Biochemist: The target is membrane-bound lytic murein transglycosylase A from Thiothrix, and the binder is a 93-residue minibinder. The two sequences are:
Target: MFLKPLLVVSLCLLASPTYAATCQIPPTAAQPFVLTEACIDRTPELQQALQDLLTYWQTAKPLIRQETSEQRHTLEQLLRWVEAPQASAELLAESLQWEALGAPDDDTYPVELSGYFTPIIEVSATPTAAFRYPIYDKPKYGELPSRAEIMQGALHGKGLEIAWTNNPVDYYFMQVQGSGLIRYADGHTQLLGFSGKNAHPYASIGRYMQQQGYLRTENLSNEAVREWLNSNPHKLDEVLNANQSFVFFRAVKDVIRSAAGLPVVAGYTASVDNSVIPFGSLLLVELPLRDNKGKIVQHEWRLLLATDRRSDDGGVTKIGIYTGEGEEARAAAQRFFPAGRAFILRSGT
Starting binder: MTVEELRERAERIFYRFYYFLYGKGEPEKAEELQDLYLAYEEEFEEKMEKSDDELTEELIKLAEEFKATKMKAVMRAAGGEDTERFIERVLRE

Folding the sequences together gives this model.
Amino acid sequence: MFLKPLLVVSLCLLASPTYAATCQIPPTAAQPFVLTEACIDRTPELQQALQDLLTYWQTAKPLIRQETSEQRHTLEQLLRWVEAPQASAELLAESLQWEALGAPDDDTYPVELSGYFTPIIEVSATPTAAFRYPIYDKPKYGELPSRAEIMQGALHGKGLEIAWTNNPVDYYFMQVQGSGLIRYADGHTQLLGFSGKNAHPYASIGRYMQQQGYLRTENLSNEAVREWLNSNPHKLDEVLNANQSFVFFRAVKDVIRSAAGLPVVAGYTASVDNSVIPFGSLLLVELPLRDNKGKIVQHEWRLLLATDRRSDDGGVTKIGIYTGEGEEARAAAQRFFPAGRAFILRSGT
Amino acid sequence: MTVEELRERAERIFYRFYYFLYGKGEPEKAEELQDLYLAYEEEFEEKMEKSDDELTEELIKLAEEFKATKMKAVMRAAGGEDTERFIERVLRE
Repeated sequence: MFLKPLLVVSLCLLASPTYAATCQIPPTAAQPFVLTEACIDRTPELQQALQDLLTYWQTAKPLIRQETSEQRHTLEQLLRWVEAPQASAELLAESLQWEALGAPDDDTYPVELSGYFTPIIEVSATPTAAFRYPIYDKPKYGELPSRAEIMQGALHGKGLEIAWTNNPVDYYFMQVQGSGLIRYADGHTQLLGFSGKNAHPYASIGRYMQQQGYLRTENLSNEAVREWLNSNPHKLDEVLNANQSFVFFRAVKDVIRSAAGLPVVAGYTASVDNSVIPFGSLLLVELPLRDNKGKIVQHEWRLLLATDRRSDDGGVTKIGIYTGEGEEARAAAQRFFPAGRAFILRSGT
Repeated sequence: MTVEELRERAERIFYRFYYFLYGKGEPEKAEELQDLYLAYEEEFEEKMEKSDDELTEELIKLAEEFKATKMKAVMRAAGGEDTERFIERVLRE
């Protein structure tokens, strides 16, 4: 019943009193270790994600056949382990090599962790007085306008409107997240995927608000920003236009796809700086979960597929974790303690 | 050094000691370390507000006592030469 990828499983484990299934990875990567089922749940979702990743590597151009073969072999071994009726740690020990992320000379140096998700926003199929903010697809031609120009109507009448929202703040944060689930009055929904962005660099509205004295640094959160703007509607354009970057969306029929073109999977898709962590990489990440006071109350290890792109240049030290759709996914992302150990899978020698 | 850099350094040392204790199989000591860190952070926040977010000698002393006394004591209770070497490496940085 409670096998949701992140939140429900974590809550069930918080109630469990024993250490029989505790994952034990040594304090440093200099010590050999073997990945066990005490560390990694062998779920159907993981199996499907790994199969998708194997397919990704099989469709790579055969310019470097040896590297591609090693990646495929390693993933095939991991798939056999996931599919086996009885897990054998020895099956994996000879095939897998882990390299610590973080600092080059310190395998205990943690990486920054964050969650991202697909928010739900309310829309109307037609504009109304309340639902007057259009959600745009990307123009096919020409320079893409700034946020200020779009909010002044630069895209009006071009047939690019997908739907109209009554909540421009939630639409803004949907752009920050990179995908959305729009919900109509009759309850039906439509997934929106990333369609593109304009050439303007991202700028944080939270930082702008701090600089203006609207919010203090320690009170900056998406909820605090939302509440402040709801109480100060005359400041909406000023605050949102501090970020001239604008993200466009398109309707998708089935699933949100990551930057590498694979389906996103809640709990298993990671966003990375793909200039230093190649798409298709497999990550092993220590994920402490915190309560609403910031106390770590649970400790998990997660096998992640590096198939999505961060919006910033995070290097090897920043990893995003996709948590799914809606409010439950937002809450799950907030539970992540913002630091953990991380390892990248190297092919066998 | 800024007050933010001082705070971040203590937080980073806490992360490294916490994960070391957990990986060593000392979860009760890792929880003790966390309780000390949360208490330290609360006191640090209070003093930082009184100084209007300015670095002070009082904040420096608080962070040093936390690092050199409180965290080190919990780590040493876990025992072992591997633990002592780890403490020395992390605090030297």
Every structure here, and every verdict on binding, is computed from predicted models; nothing has been measured.

The first variant changes one residue in the binder's helix 1, Y19L. What does it do?

Structural biologist: It is predicted to strengthen binding by a large margin, so Y19L becomes the best design so far. Tyr19 touches the target's Glu286, Pro288, Ala339 and Gly340, and hydrogen-bonds to the backbone of Ala339. Leu19 gives all that up and rests against the target's Arg341 instead. The binder also settles into a shifted pose, in which its Tyr15 reaches Pro288 and hydrogen-bonds to Glu286. A likely reason is that the smaller leucine leaves room for this arrangement, with Tyr15 taking over part of the lost contact.

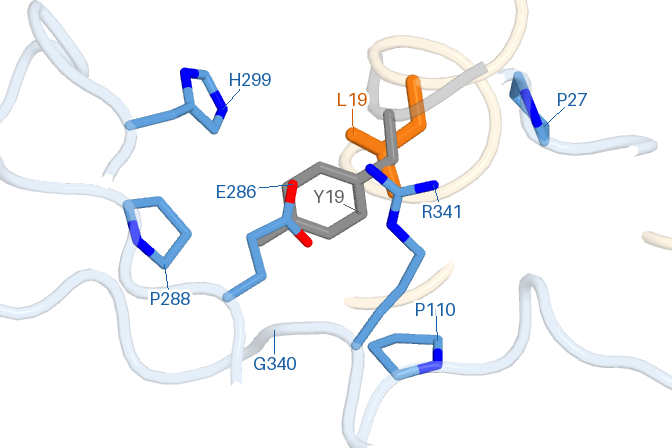
Close-up of Y19L, with the old side chain in gray, the new one in orange and the target's residues, among them Glu286, Pro288, Gly340 and Arg341, in blue. Here and below, any dashes link polar atoms that lie close in one sampled model; the text follows the consensus of the predictions, so the two can differ.

Biochemist: Next, a pair on that design: M48Q near the end of helix 2, and D52W in the loop after it. How does the pair fare?

Structural biologist: Binding is predicted to weaken greatly, and the Y19L design stays in place. Asp52 forms a salt bridge with the target's Arg216. Trp52 lies against Arg216 and Gly213, but has no charge to pair with the arginine. Residue 48 makes only slight contact with the target either way. The lost charge pairing probably contributes, though the two replacements are not tested apart. Tyr15 also loses its hydrogen bond to the target's Glu286.

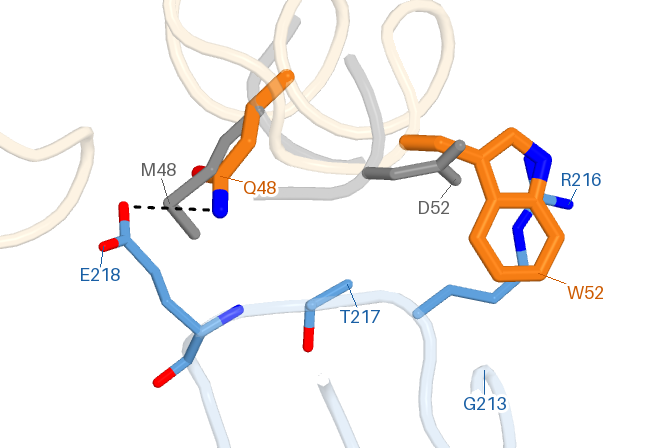
Close-up of M48Q and D52W beside the target's Gly213, Arg216, Thr217 and Glu218.

Biochemist: What about Q34L in helix 2 together with R89H in helix 4?

Structural biologist: That variant is predicted to weaken binding, so it is not carried forward. Gln34 hydrogen-bonds to the backbone of the target's Ile296 and touches Lys295; Leu34 keeps only the contact with Lys295. Arg89 has a salt bridge with the target's Asp106, which His89 exchanges for a hydrogen bond. Both changes remove polar interactions, a plausible cause of the loss, but the pair can't say which matters more.

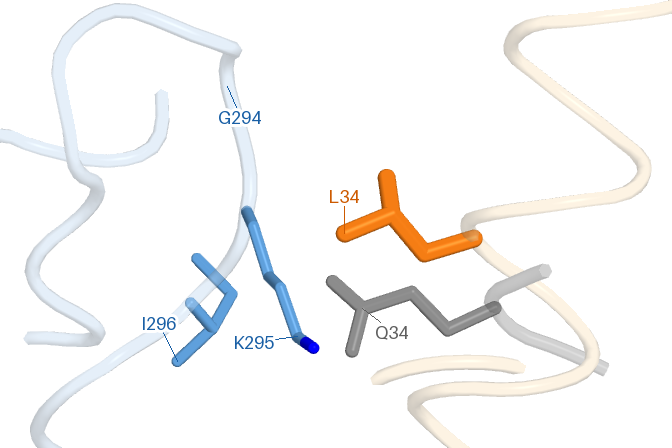
Close-up of Q34L beside the target's Gly294, Lys295 and Ile296.

Biochemist: Back to helix 1, with a single replacement, Y22R. Does a positive charge suit that position?

Structural biologist: Apparently not: the prediction is weaker binding, and the Y19L design remains the best so far. The contacts don't explain this. Tyr22 only grazes the target's Gln24, whereas Arg22 lies against Ile25 and His299. Elsewhere, the binder's Glu31 even gains a salt bridge with the target's Lys295. More contact does not bring a better prediction here.

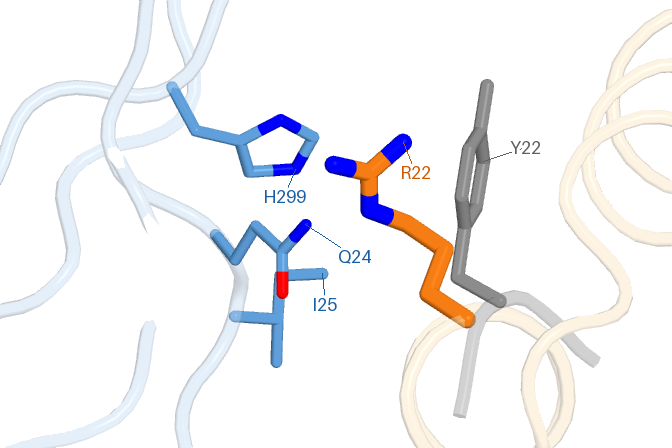
Close-up of Y22R beside the target's Gln24, Ile25 and His299.

Biochemist: Now two replacements in helix 3, T56L and K67I. Both swap a polar side chain for a greasy one. What happens?

Structural biologist: The pair is predicted to strengthen binding, and both replacements join Y19L in the best design so far. Neither position has a steady contact with the target, before or after, so the interface doesn't explain the gain. An effect on the binder's own fold is possible, but the contacts can't show it, nor can they divide the credit between the two.

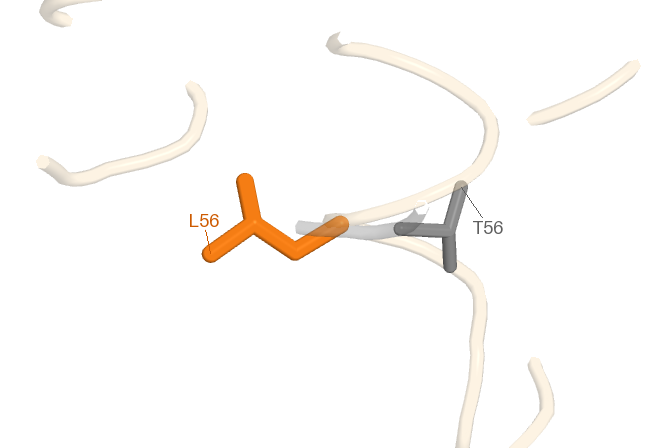
Close-up of T56L, where no target residue is close enough to be drawn.

Biochemist: On that three-replacement design, E49K reverses a charge in helix 2. Is the change felt?

Structural biologist: Hardly. Predicted binding is about the same, and the replacement is not kept. Glu49 only brushes the target's Arg216, and Lys49 has no steady contact at all. With so little interaction to lose, a neutral result is reasonable, even though lysine carries the same charge as that arginine.

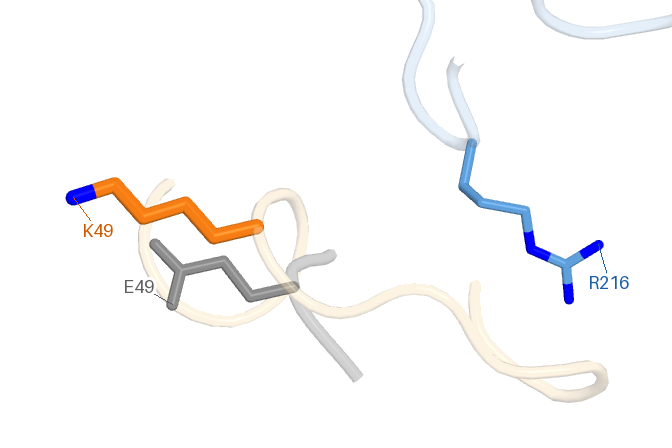
Close-up of E49K beside the target's Arg216.

Biochemist: Then a conservative pair, E28D in helix 2 and S51A in the loop that follows it?

Structural biologist: Conservative or not, the variant is predicted to weaken binding, and the best design so far is unchanged. Residue 28 has no steady contact with the target as either glutamate or aspartate. Ser51 touches Arg216 lightly, and Ala51 rests more firmly against it. The binder's Glu11 loses its contact with the target's Pro338, but that alone is thin evidence, so the cause stays open.

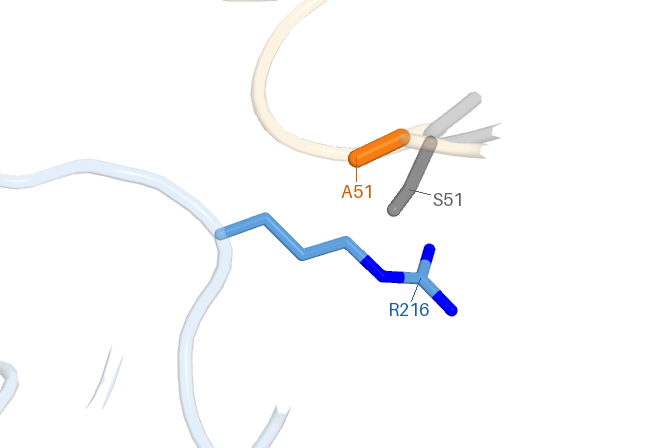
Close-up of S51A beside the target's Arg216.

Biochemist: Consider two neighbors at the end of helix 1: Y22R again, now with G23Y. What does the combination do?

Structural biologist: It too is predicted to weaken binding and is set aside. Tyr22 touches the target's Pro27; Arg22 instead forms a salt bridge with Glu286 and a hydrogen bond with His299. Gly23 barely meets Pro27 and Thr28, while Tyr23 contacts Pro26 and hydrogen-bonds to Arg341. These look like gains, but the pose moves, and the binder's Arg12 loses both its hydrogen bond and its contact with the target's Tyr109. The new contacts may cost more than they return.

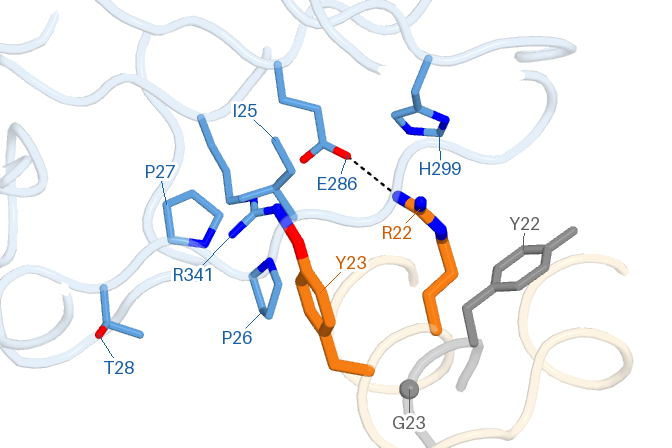
Close-up of Y22R and G23Y beside target residues including Pro26, Pro27, Glu286, His299 and Arg341.

Biochemist: And G23Y with Tyr22 left in place, paired with V74L in helix 3?

Structural biologist: Binding is predicted to weaken greatly, so the best design so far stands. Tyr23 touches the target's Glu286 and Arg341 and hydrogen-bonds to Glu286. Residue 74 has no steady contact before or after. The binder shifts again: Arg12 loses its hydrogen bond to Tyr109, and Leu19 leaves Pro27. A bulky ring in place of glycine could well force such a shift, although V74L is also present.

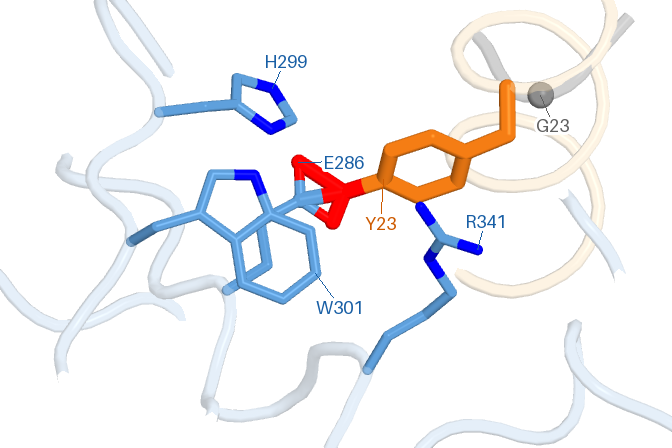
Close-up of G23Y, with the old binder laid onto the new pose, beside the target's Glu286, His299, Trp301 and Arg341.

Biochemist: Suppose the partner is D82E in helix 4 instead, so the variant is G23Y with D82E?

Structural biologist: Again the prediction is much weaker binding, and nothing is carried forward. Tyr23 now lies against the target's Pro27 and Arg341, with a hydrogen bond to Arg341. Position 82 stays clear of the target, and its negative charge is unchanged. In the shifted pose, Arg12 loses Tyr109 altogether and Tyr15 loses its hydrogen bond to Glu286. The size of Tyr23 is again a possible cause, still not isolated.

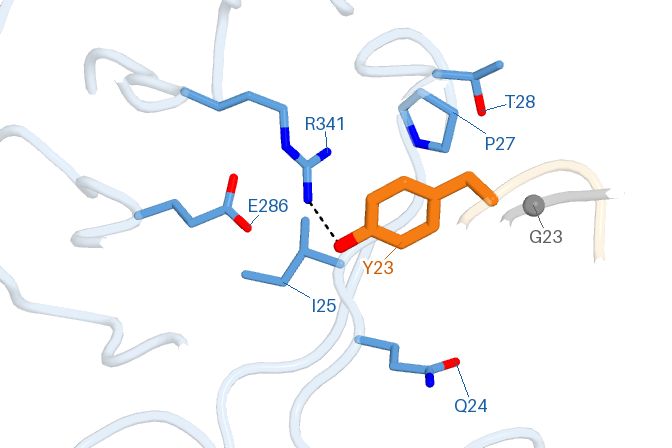
Close-up of G23Y beside target residues including Gln24, Pro27, Glu286 and Arg341.

Biochemist: G23Y can also be joined to S51A. Where does that land?

Structural biologist: Much weaker binding is predicted here as well, and the best design so far holds. Tyr23 contacts the target's Pro26 and Pro27, while residue 51 just grazes Arg216 either way. As the pose shifts, both Leu19 and Tyr22 lose their contact with Pro27. Tyr23 may be displacing its neighbors from that proline.

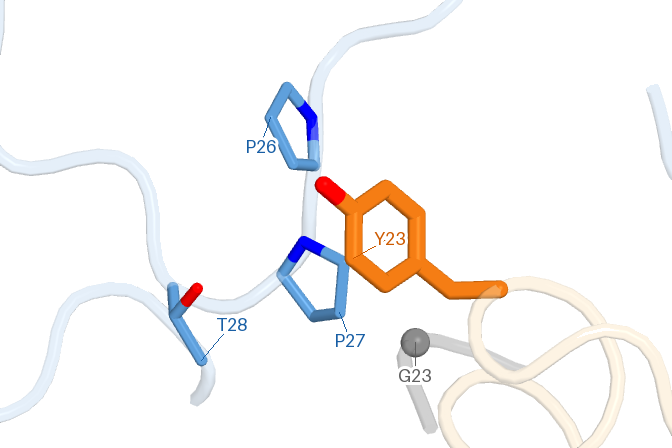
Close-up of G23Y beside the target's Pro26, Pro27 and Thr28.

Biochemist: So what does G23Y do alone, with no second replacement?

Structural biologist: Alone, it is predicted to weaken binding greatly, and the glycine stays. This variant isolates the replacement: G23Y is enough to cause a large loss. Tyr23 hydrogen-bonds to the target's Glu286 and Arg341 and lies against both, yet Leu19 and Tyr22 again leave Pro27 in a shifted pose. The likeliest reading is that a large side chain at this position disturbs a better overall fit.

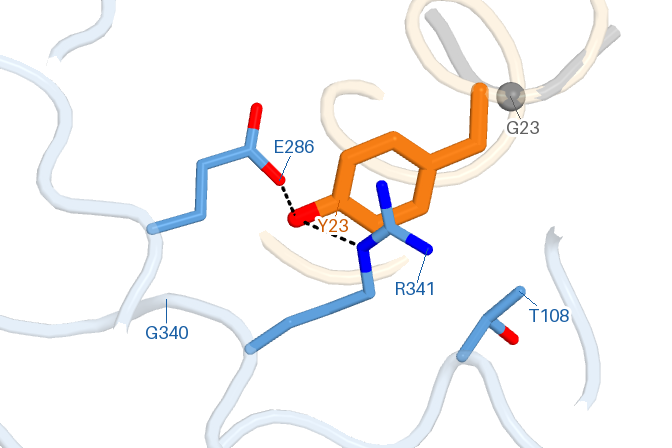
Close-up of G23Y, with the old binder laid onto the new pose, beside the target's Thr108, Glu286, Gly340 and Arg341.

Biochemist: Turning to the middle of helix 1, what of R12F, made together with S51A?

Structural biologist: The pair is predicted to weaken binding greatly and is dropped. Arg12 hydrogen-bonds to the target's Tyr109 and touches both Tyr109 and Pro110. Phe12 keeps an aromatic neighbor in Tyr109, but can't make the side-chain hydrogen bond and loses Pro110. Ala51 has no steady contact. The lost polar interaction probably matters, though S51A may contribute.

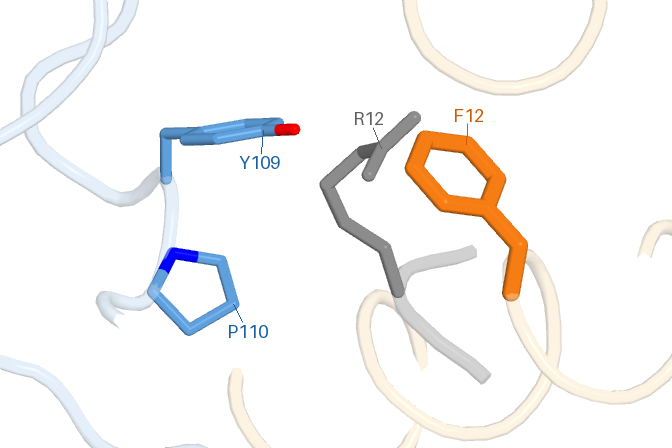
Close-up of R12F beside the target's Tyr109 and Pro110.

Biochemist: Two more helix 1 positions, E11M and R16Y, change together. What is the result?

Structural biologist: Much weaker binding is predicted, leaving the best design so far as it was. Arg16 has a salt bridge with the target's Asp106 and touches Tyr109 and Pro110. Tyr16 keeps those two neighbors but, being uncharged, not the salt bridge. Glu11 lies against the target's Phe337 and Pro338, and Met11 has no steady contact. The missing charge is a probable factor, but the blame can't be divided.

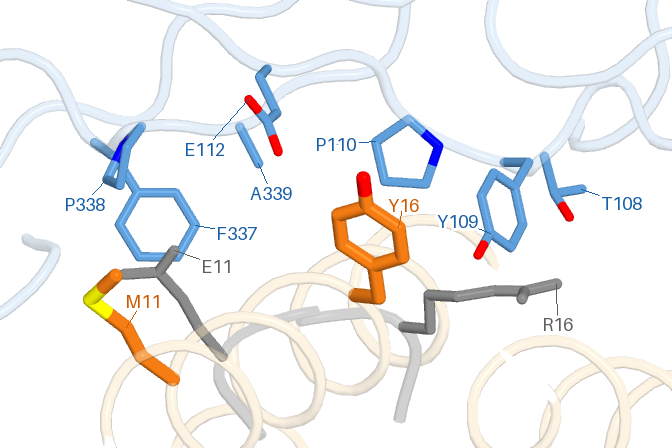
Close-up of E11M and R16Y beside target residues including Tyr109, Pro110, Phe337 and Pro338.

Biochemist: And R16Q, which keeps a polar side chain there, combined with L38A in helix 2?

Structural biologist: This variant is also predicted to weaken binding greatly, and it is not adopted. Gln16 touches the target's Pro110 but loses Tyr109 and the salt bridge with Asp106. Leu38 contacts Gly294 and Lys295; the smaller Ala38 reaches neither. Polarity without charge doesn't replace Arg16's salt bridge, which may explain part of the loss, with L38A possibly adding to it.

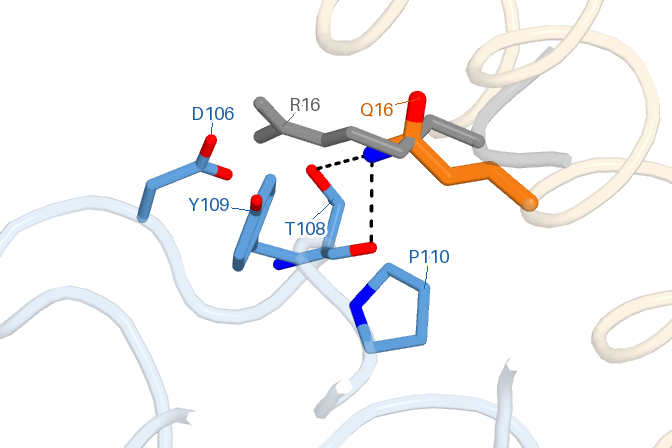
Close-up of R16Q beside the target's Asp106, Thr108, Tyr109 and Pro110.

Biochemist: Which design is the overall best, then?

Structural biologist: The one carrying Y19L, T56L and K67I, which is predicted to bind much more strongly than the starting design:
Final binder: MTVEELRERAERIFYRFYLFLYGKGEPEKAEELQDLYLAYEEEFEEKMEKSDDELLEELIKLAEEFIATKMKAVMRAAGGEDTERFIERVLRE

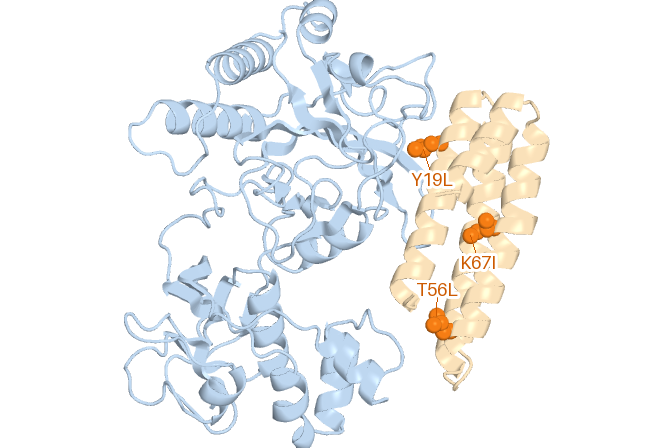
The whole final complex, with the target in pale blue, the binder in pale orange, and the side chains that differ from the start, at positions 19, 56 and 67, as orange spheres.

Biochemist: What does this target want from a binder?

Structural biologist: The predictions favor a helix 1 that carries most of the interface. Arg16 faces the target's Asp106, and both variants that remove its positive charge do much worse, though each has a second replacement. Arg12, beside Tyr109, also looks worth keeping, with the same caution. Leucine is favored over tyrosine at position 19, and that result is isolated. Tyr15 is the broadest contact, reaching Pro110, Glu286, Pro288 and Phe337, but it is never replaced.

In helix 2, the predictions favor Gln34 for its hydrogen bond to the Ile296 backbone and Leu38 for its contact with Gly294 and Lys295, though both are tested only in pairs. Glu31 and Asp35 suit the positive Lys295, but remain untested. In helix 4, Arg89 adds a second positive charge near Asp106.

Biochemist: And what should a designer avoid?

Structural biologist: Above all, tyrosine at position 23: all four variants with G23Y and Tyr22 intact do much worse, including the one that tests it alone. With Y22R beside it, the prediction is still worse. Y22R alone is unfavorable too, despite its added contacts. Tryptophan in place of Asp52, near Arg216, is doubtful, but tested only with M48Q. S51A appears only in weakened pairs, so its own effect is unknown.

The broader lesson is that new contacts don't guarantee a better prediction if the pose moves and older ones are lost. Nor is the interface everything: T56L and K67I help as a pair without touching the target.